Engineer: What is the target, and where does the binder sit?

Analyst: It is a DUF2505 domain-containing protein from Mycobacteriales, possibly a single domain of it. The site is largely hydrophobic, formed by a helix, nearby strands and several loops.

Engineer: The target sequence is: MAREFEVEVSSSATPEQILAAFGRAEYWHDRFAEFDNHTVLDDLTVDGGRTEVVTVQDLGHDALPSLLTKVYRRGLTIRTTETWVTVEKDVVRGELVVEVTGAPGSGGGTAEIAPDGDGSRMTFSGVVAVPVPLLGGKIESHVAQEFTLHIPVIQEFTTEWVRTHD

Our starting design, a 77-residue minibinder, is: SKDYKEEELKELEEELKELIKEILEILDDDEALEKIIDAVAIYNAFMKAMGYGKDSEEEKIARVIKFLKEIIEELKN

How are changes judged?

Analyst: Each variant is compared with the parent, the best design so far. All structures and effects on binding are computed, not measured.

Engineer: Is complex formation favoured or disfavoured by E74L in the binder?

Analyst: Neither, according to the prediction, so the parent stays. Glutamate and leucine at this helix 3 position both rest against target K138, suggesting that the charge contributes little here.

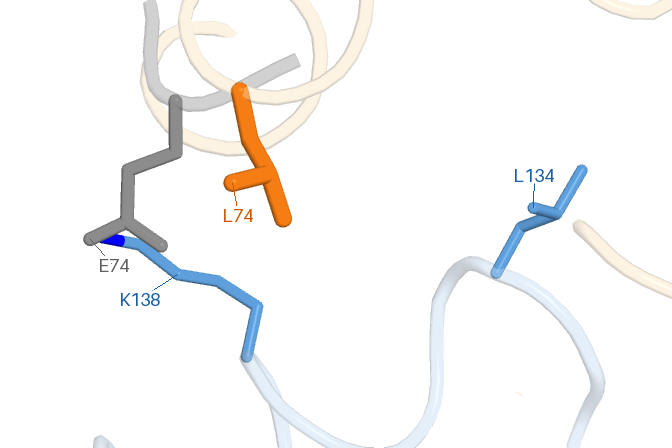
E74L near target L134 and K138, with the old side chain gray, the new one orange and target residues blue. Dashes in these pictures mark polar contacts in a single prediction; the description keeps to bonds found in a majority of the models.

Engineer: Predict the consequence of I42H for target engagement.

Analyst: Weaker engagement is expected, and the change is dropped. Binder I42, in helix 2, nestles among target V100, A103, G105, V130 and I139. Histidine hydrogen-bonds to the backbone of target P104 but loses V100 and G105. A polar ring probably suits this greasy pocket less well.

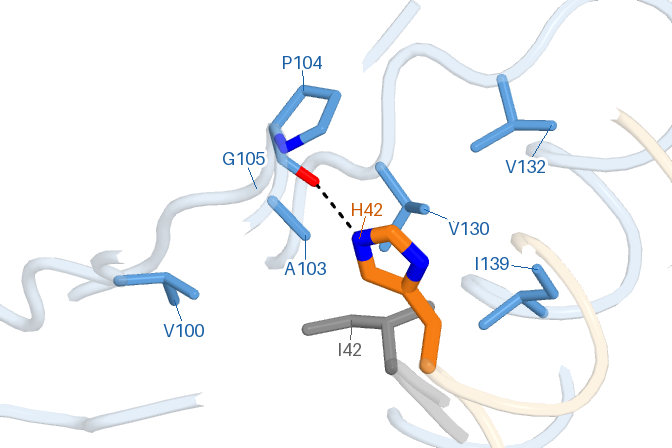
I42H among target V100, A103, P104, G105, V130 and I139.

Engineer: Should K17F be considered a gain-of-binding variant?

Analyst: No, predicted binding is neutral, so lysine stays. Either side chain lies against target L67 from helix 1, and the ring finds no additional partner.

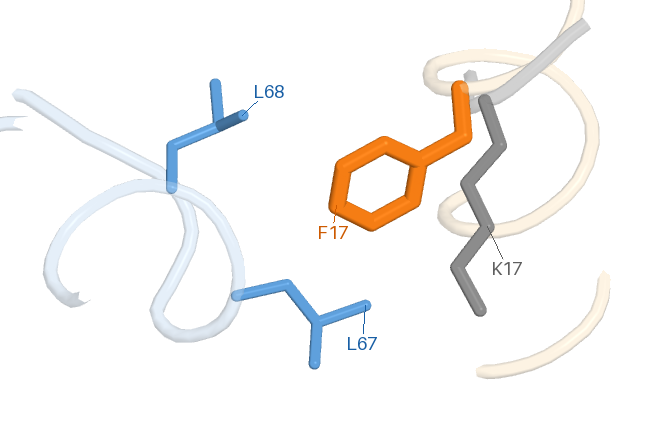
K17F beside target L67 and L68.

Engineer: After E34Q, how well does this binder bind?

Analyst: About as well as before in the model, and the parent stands. Binder E34, in helix 2, forms a salt bridge with target R74, whereas glutamine only grazes R74 and Y72. That bridge appears dispensable.

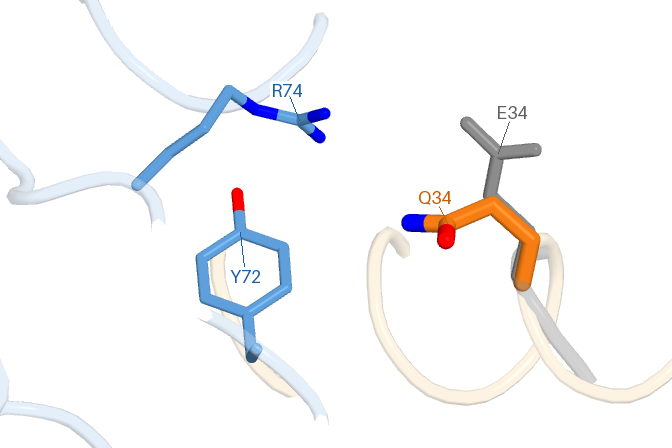
E34Q near target Y72 and R74.

Engineer: Does K60M favour or disfavour the complex?

Analyst: The prediction favours it, and this becomes the parent. Binder K60, in helix 3, hydrogen-bonds to the backbone of target D62. Methionine instead lies against L64 and P65, and binder I37 also reaches L64. Nonpolar contact with this loop plausibly outweighs the lost hydrogen bond and a lost salt bridge between binder K48 and target D62.

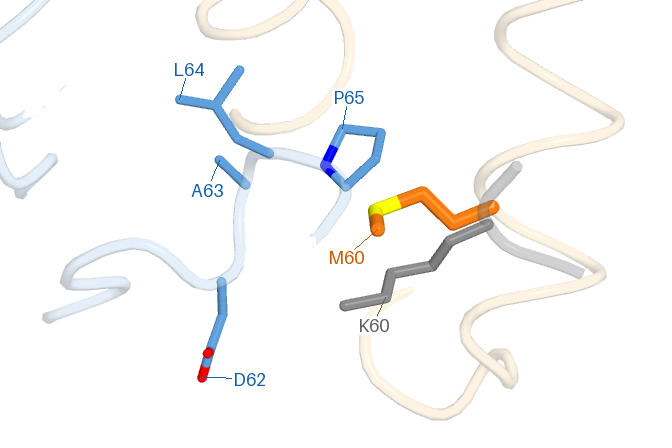
K60M beside target D62, A63, L64 and P65.

Engineer: What should K35I do to engagement?

Analyst: No real change is predicted, so it is not kept. This helix 2 position trades contact with target P133 for contact with L135, apparently an even exchange.

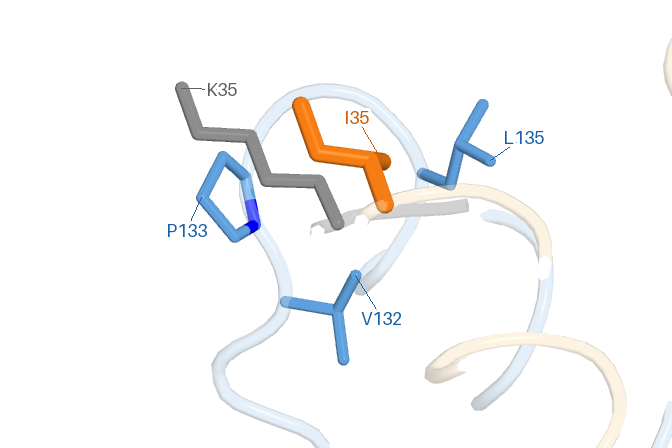
K35I near target V132, P133 and L135.

Engineer: Does the variant with A39E and K48A gain binding?

Analyst: Yes, the predicted gain is large, and both changes enter the parent. In helix 2, binder A39 touches target L135 and I139. Glutamate stretches along V132 to L135 and hydrogen-bonds to the backbone of L134 and L135. A carboxylate can accept bonds from exposed backbone amides, which may explain its fit in a hydrophobic loop.

Meanwhile, binder K48 gives up contacts with target Q57, D62 and A63, and the alanine only brushes L59. Neighbouring binder A49 takes over a backbone hydrogen bond to Q57. The changes come together, so neither can claim the gain alone.

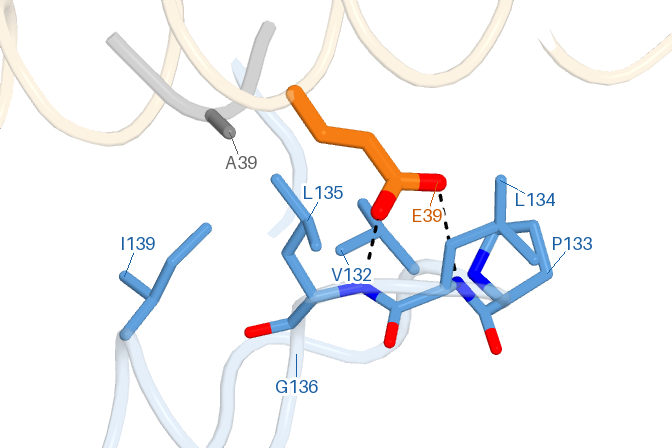
A39E beside target V132, P133, L134, L135, G136 and I139.

Engineer: How well does it bind after Y43K?

Analyst: Less well, the model says, so tyrosine stays. Binder Y43, in helix 2, lies against target I139 and H142 and hydrogen-bonds to H142. Lysine reaches both residues but lacks that bond and the flat ring, either of which could matter.

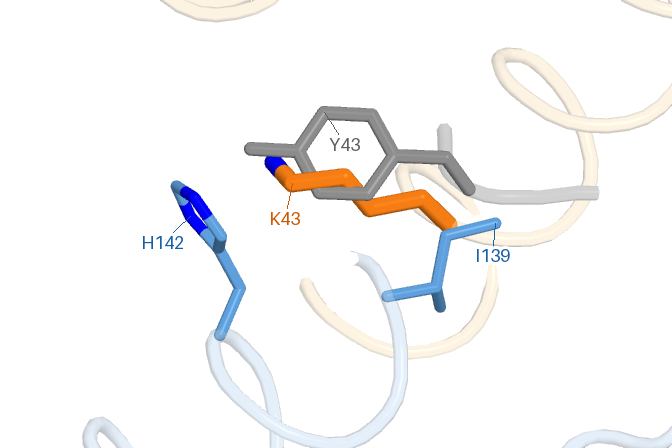
Y43K against target I139 and H142.

Engineer: Is complex formation helped or hindered by I36W?

Analyst: Hindered, by prediction, and the parent is unchanged. Binder I36, in helix 2, touches target L134, and tryptophan adds L135. However, binder K35 loses target L134, binder E39 loses P133, and binder F67 loses I139. The bulky ring may unsettle its neighbours.

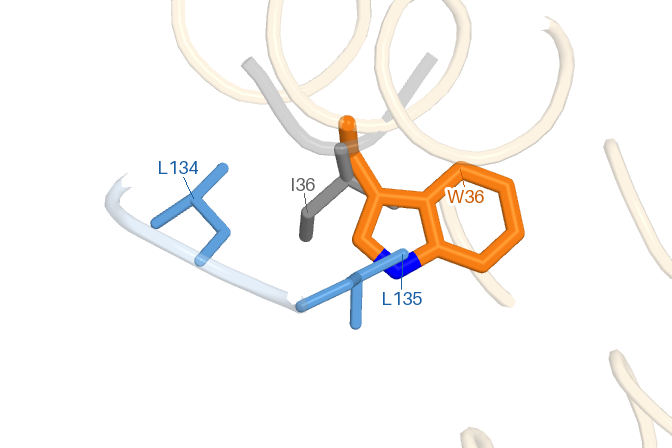
I36W beside target L134 and L135.

Engineer: What do you predict for engagement with F46Y and M50D?

Analyst: Weaker engagement, so neither is kept. Both sit in helix 2. Tyrosine retains the contacts of binder F46 with target V100, V130 and V143, adding a hydrogen bond to the P104 backbone. Aspartate loses the packing of binder M50 against target E146 and F147, and puts a negative charge near E146. Binder Y52 also loses its hydrogen bond to E146. Repulsion is a plausible cause, though the tyrosine may contribute.

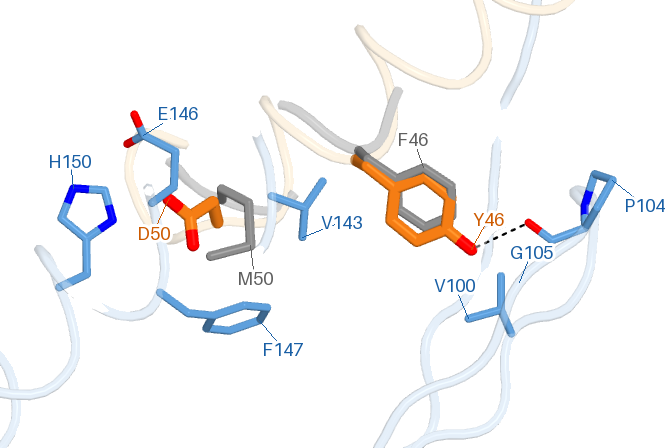
F46Y and M50D among target V100, P104, V143, E146, F147 and H150.

Engineer: Would E70S count as a gain-of-binding variant?

Analyst: No, it is predicted to lose binding and is set aside. Glutamate and serine at this helix 3 position both hydrogen-bond to target H142. Binder Y52 loses some contact with target E146, but the contacts offer no clear explanation.

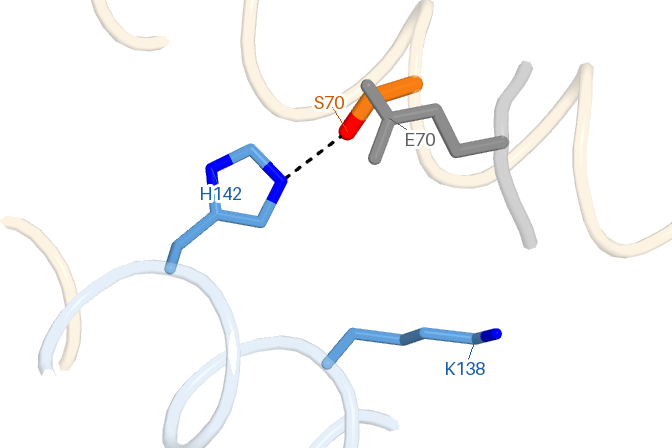
E70S near target K138 and H142.

Engineer: After F46I, how does the binder fare?

Analyst: It is expected to bind less well, so phenylalanine stays. Binder F46 spans target V100, V130 and V143, while isoleucine reaches only V143. Hydrophobicity alone seems insufficient without the reach to fill this pocket.

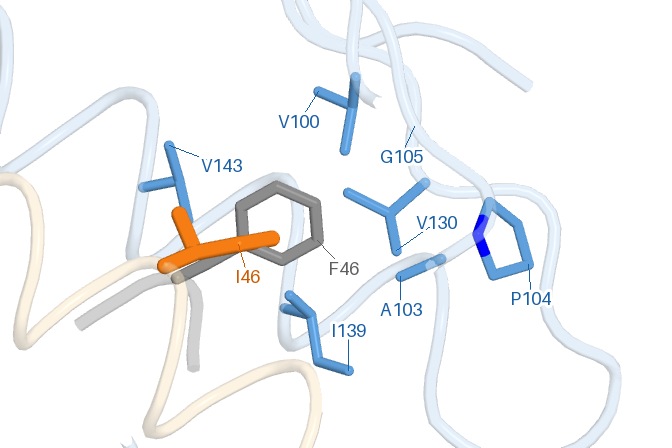
F46I among target V100, V130, I139 and V143.

Engineer: Is the complex favoured or disfavoured by E39A with Y43L?

Analyst: Strongly disfavoured in the prediction, and both are discarded. Alanine at binder position 39 keeps only target L135 and forfeits both backbone hydrogen bonds. Leucine at 43 loses target H142 and scarcely reaches I139 and V143. Two attachment points weaken at once, so their shares cannot be separated.

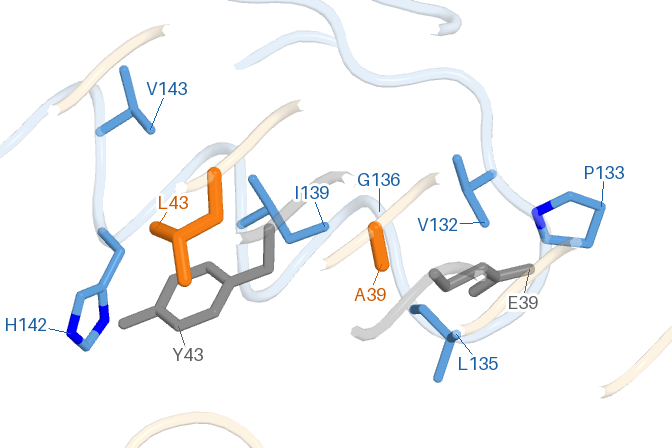
E39A and Y43L near target V132, P133, L135, I139, H142 and V143.

Engineer: Predict how Y43F with E70L affects engagement.

Analyst: Weaker engagement is computed, and the parent stands. Phenylalanine keeps the tyrosine's packing against target I139 and H142, while leucine hardly touches H142. Both hydrogen bonds to that histidine disappear, suggesting that it prefers polar partners, although neither change is isolated.

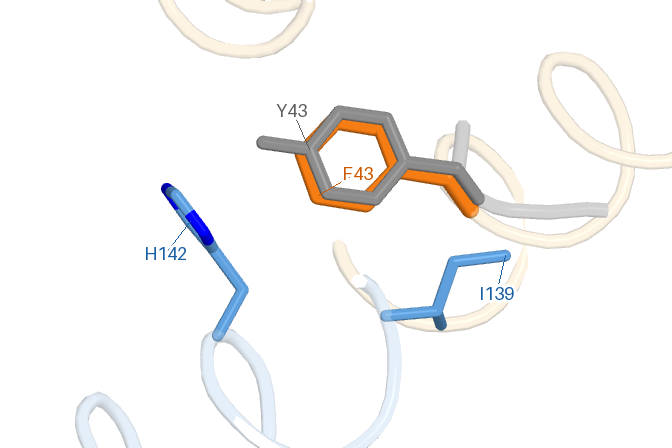
Y43F against target I139 and H142.

Engineer: Is K54D with I71V a gain-of-binding variant?

Analyst: Yes, it gains predicted binding, and both changes join the parent. Binder K54, in a loop, forms a salt bridge with target D36, whereas aspartate has no lasting target contact. In helix 3, valine touches target L135 and K138 just as isoleucine does. These contacts do not account for the gain or show which change provides it.

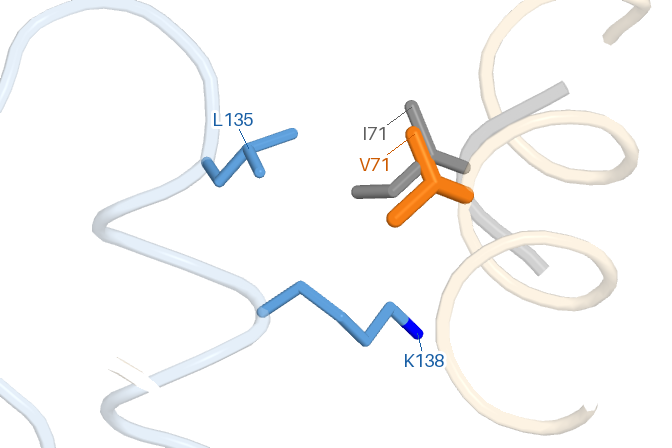
I71V beside target L135 and K138.

Engineer: With A49F and E57A, how well does it bind?

Analyst: Less well than the parent, by prediction, so neither is adopted. In helix 2, phenylalanine contacts target Q57, L59 and I78, but the backbone hydrogen bond from binder A49 to Q57 is gone. In helix 3, binder E57 only skims target S66, and alanine makes no stable contact. The new packing may not repay the lost bond, though E57A could also matter.

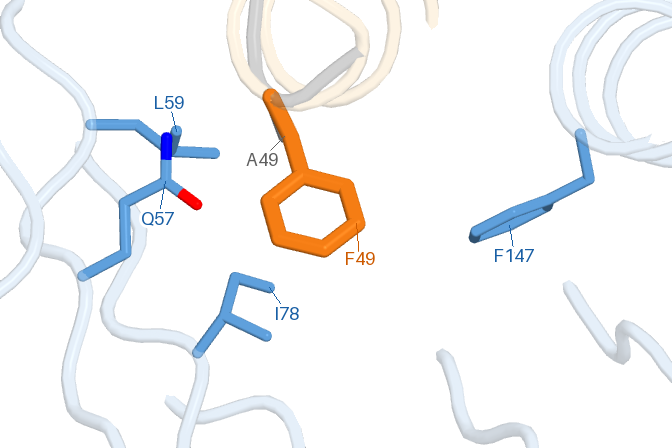
A49F among target Q57, L59, I78 and F147.

Engineer: Do I36S and F46S favour or disfavour complex formation?

Analyst: They disfavour it in the model, and the parent stays. Serine at binder position 36 only grazes target L134 and L135. At 46, it leaves V100 and V130 and barely reaches V143. Binder Y43 also loses its hydrogen bond to target H142. Small polar side chains probably leave these hydrophobic surfaces poorly covered.

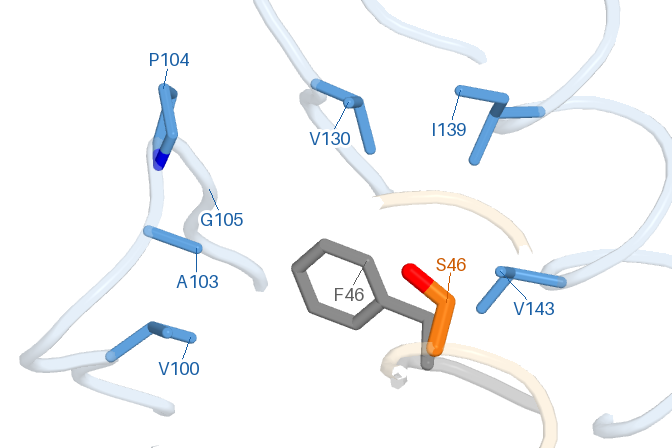
F46S among target V100, V130, I139 and V143.

Engineer: What is the consequence of E39A with M50F for engagement?

Analyst: Much weaker engagement is predicted, and neither is kept. Alanine again loses the backbone hydrogen bonds to target L134 and L135. Phenylalanine at binder position 50 touches target V143, E146, F147 and H150, but methionine's backbone bond to H150 goes, and the binder shifts on the target. Both variants containing E39A fall sharply, which points to the glutamate, although each carries a second change.

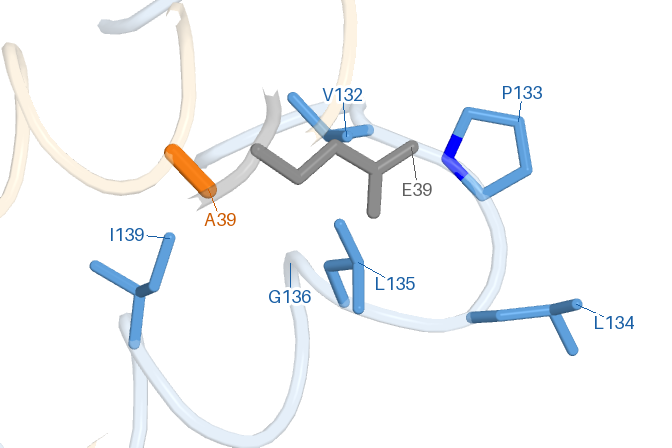
E39A beside target V132, P133, L134, L135, G136 and I139.

Engineer: Which design is best overall?

Analyst: The one carrying A39E, K48A, K54D, K60M and I71V. It is predicted to bind far better than the starting design, with a confidently modelled interface.

Its sequence is: SKDYKEEELKELEEELKELIKEILEILDDDEALEKIIDEVAIYNAFMAAMGYGDDSEEEMIARVIKFLKEVIEELKN

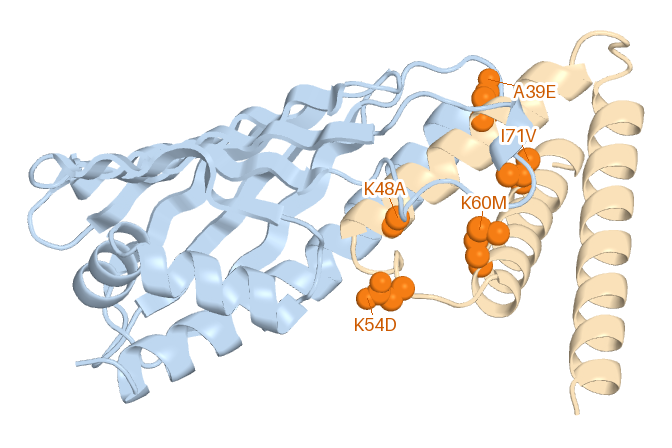
The whole final complex, with the target pale blue, the binder pale orange and side chains that differ from the start as orange spheres.

Engineer: What does this target want from a binder?

Analyst: The predictions favour an interface centred on helix 2. They point to glutamate at binder position 39, bonding to the backbone of target L134 and L135, with a moderately sized hydrophobic residue at 36. They favour isoleucine at 42 and phenylalanine at 46 for the pocket around target V100, A103, V130 and V143.

At target H142, the preferred binder partners are Y43 and E70. Methionine suits binder position 60, against target P65, and appears to suit 50, against E146 and F147. A48, D54 and V71 come from favourable pairs, so their individual value is uncertain, while binder positions 17, 34, 35 and 74 tolerate the changes tried.

The predictions argue against histidine at binder position 42, tryptophan at 36 and smaller side chains at 46. Less certainly, they discourage negative charge beside target E146 and giving up backbone hydrogen bonds, even in exchange for more packing.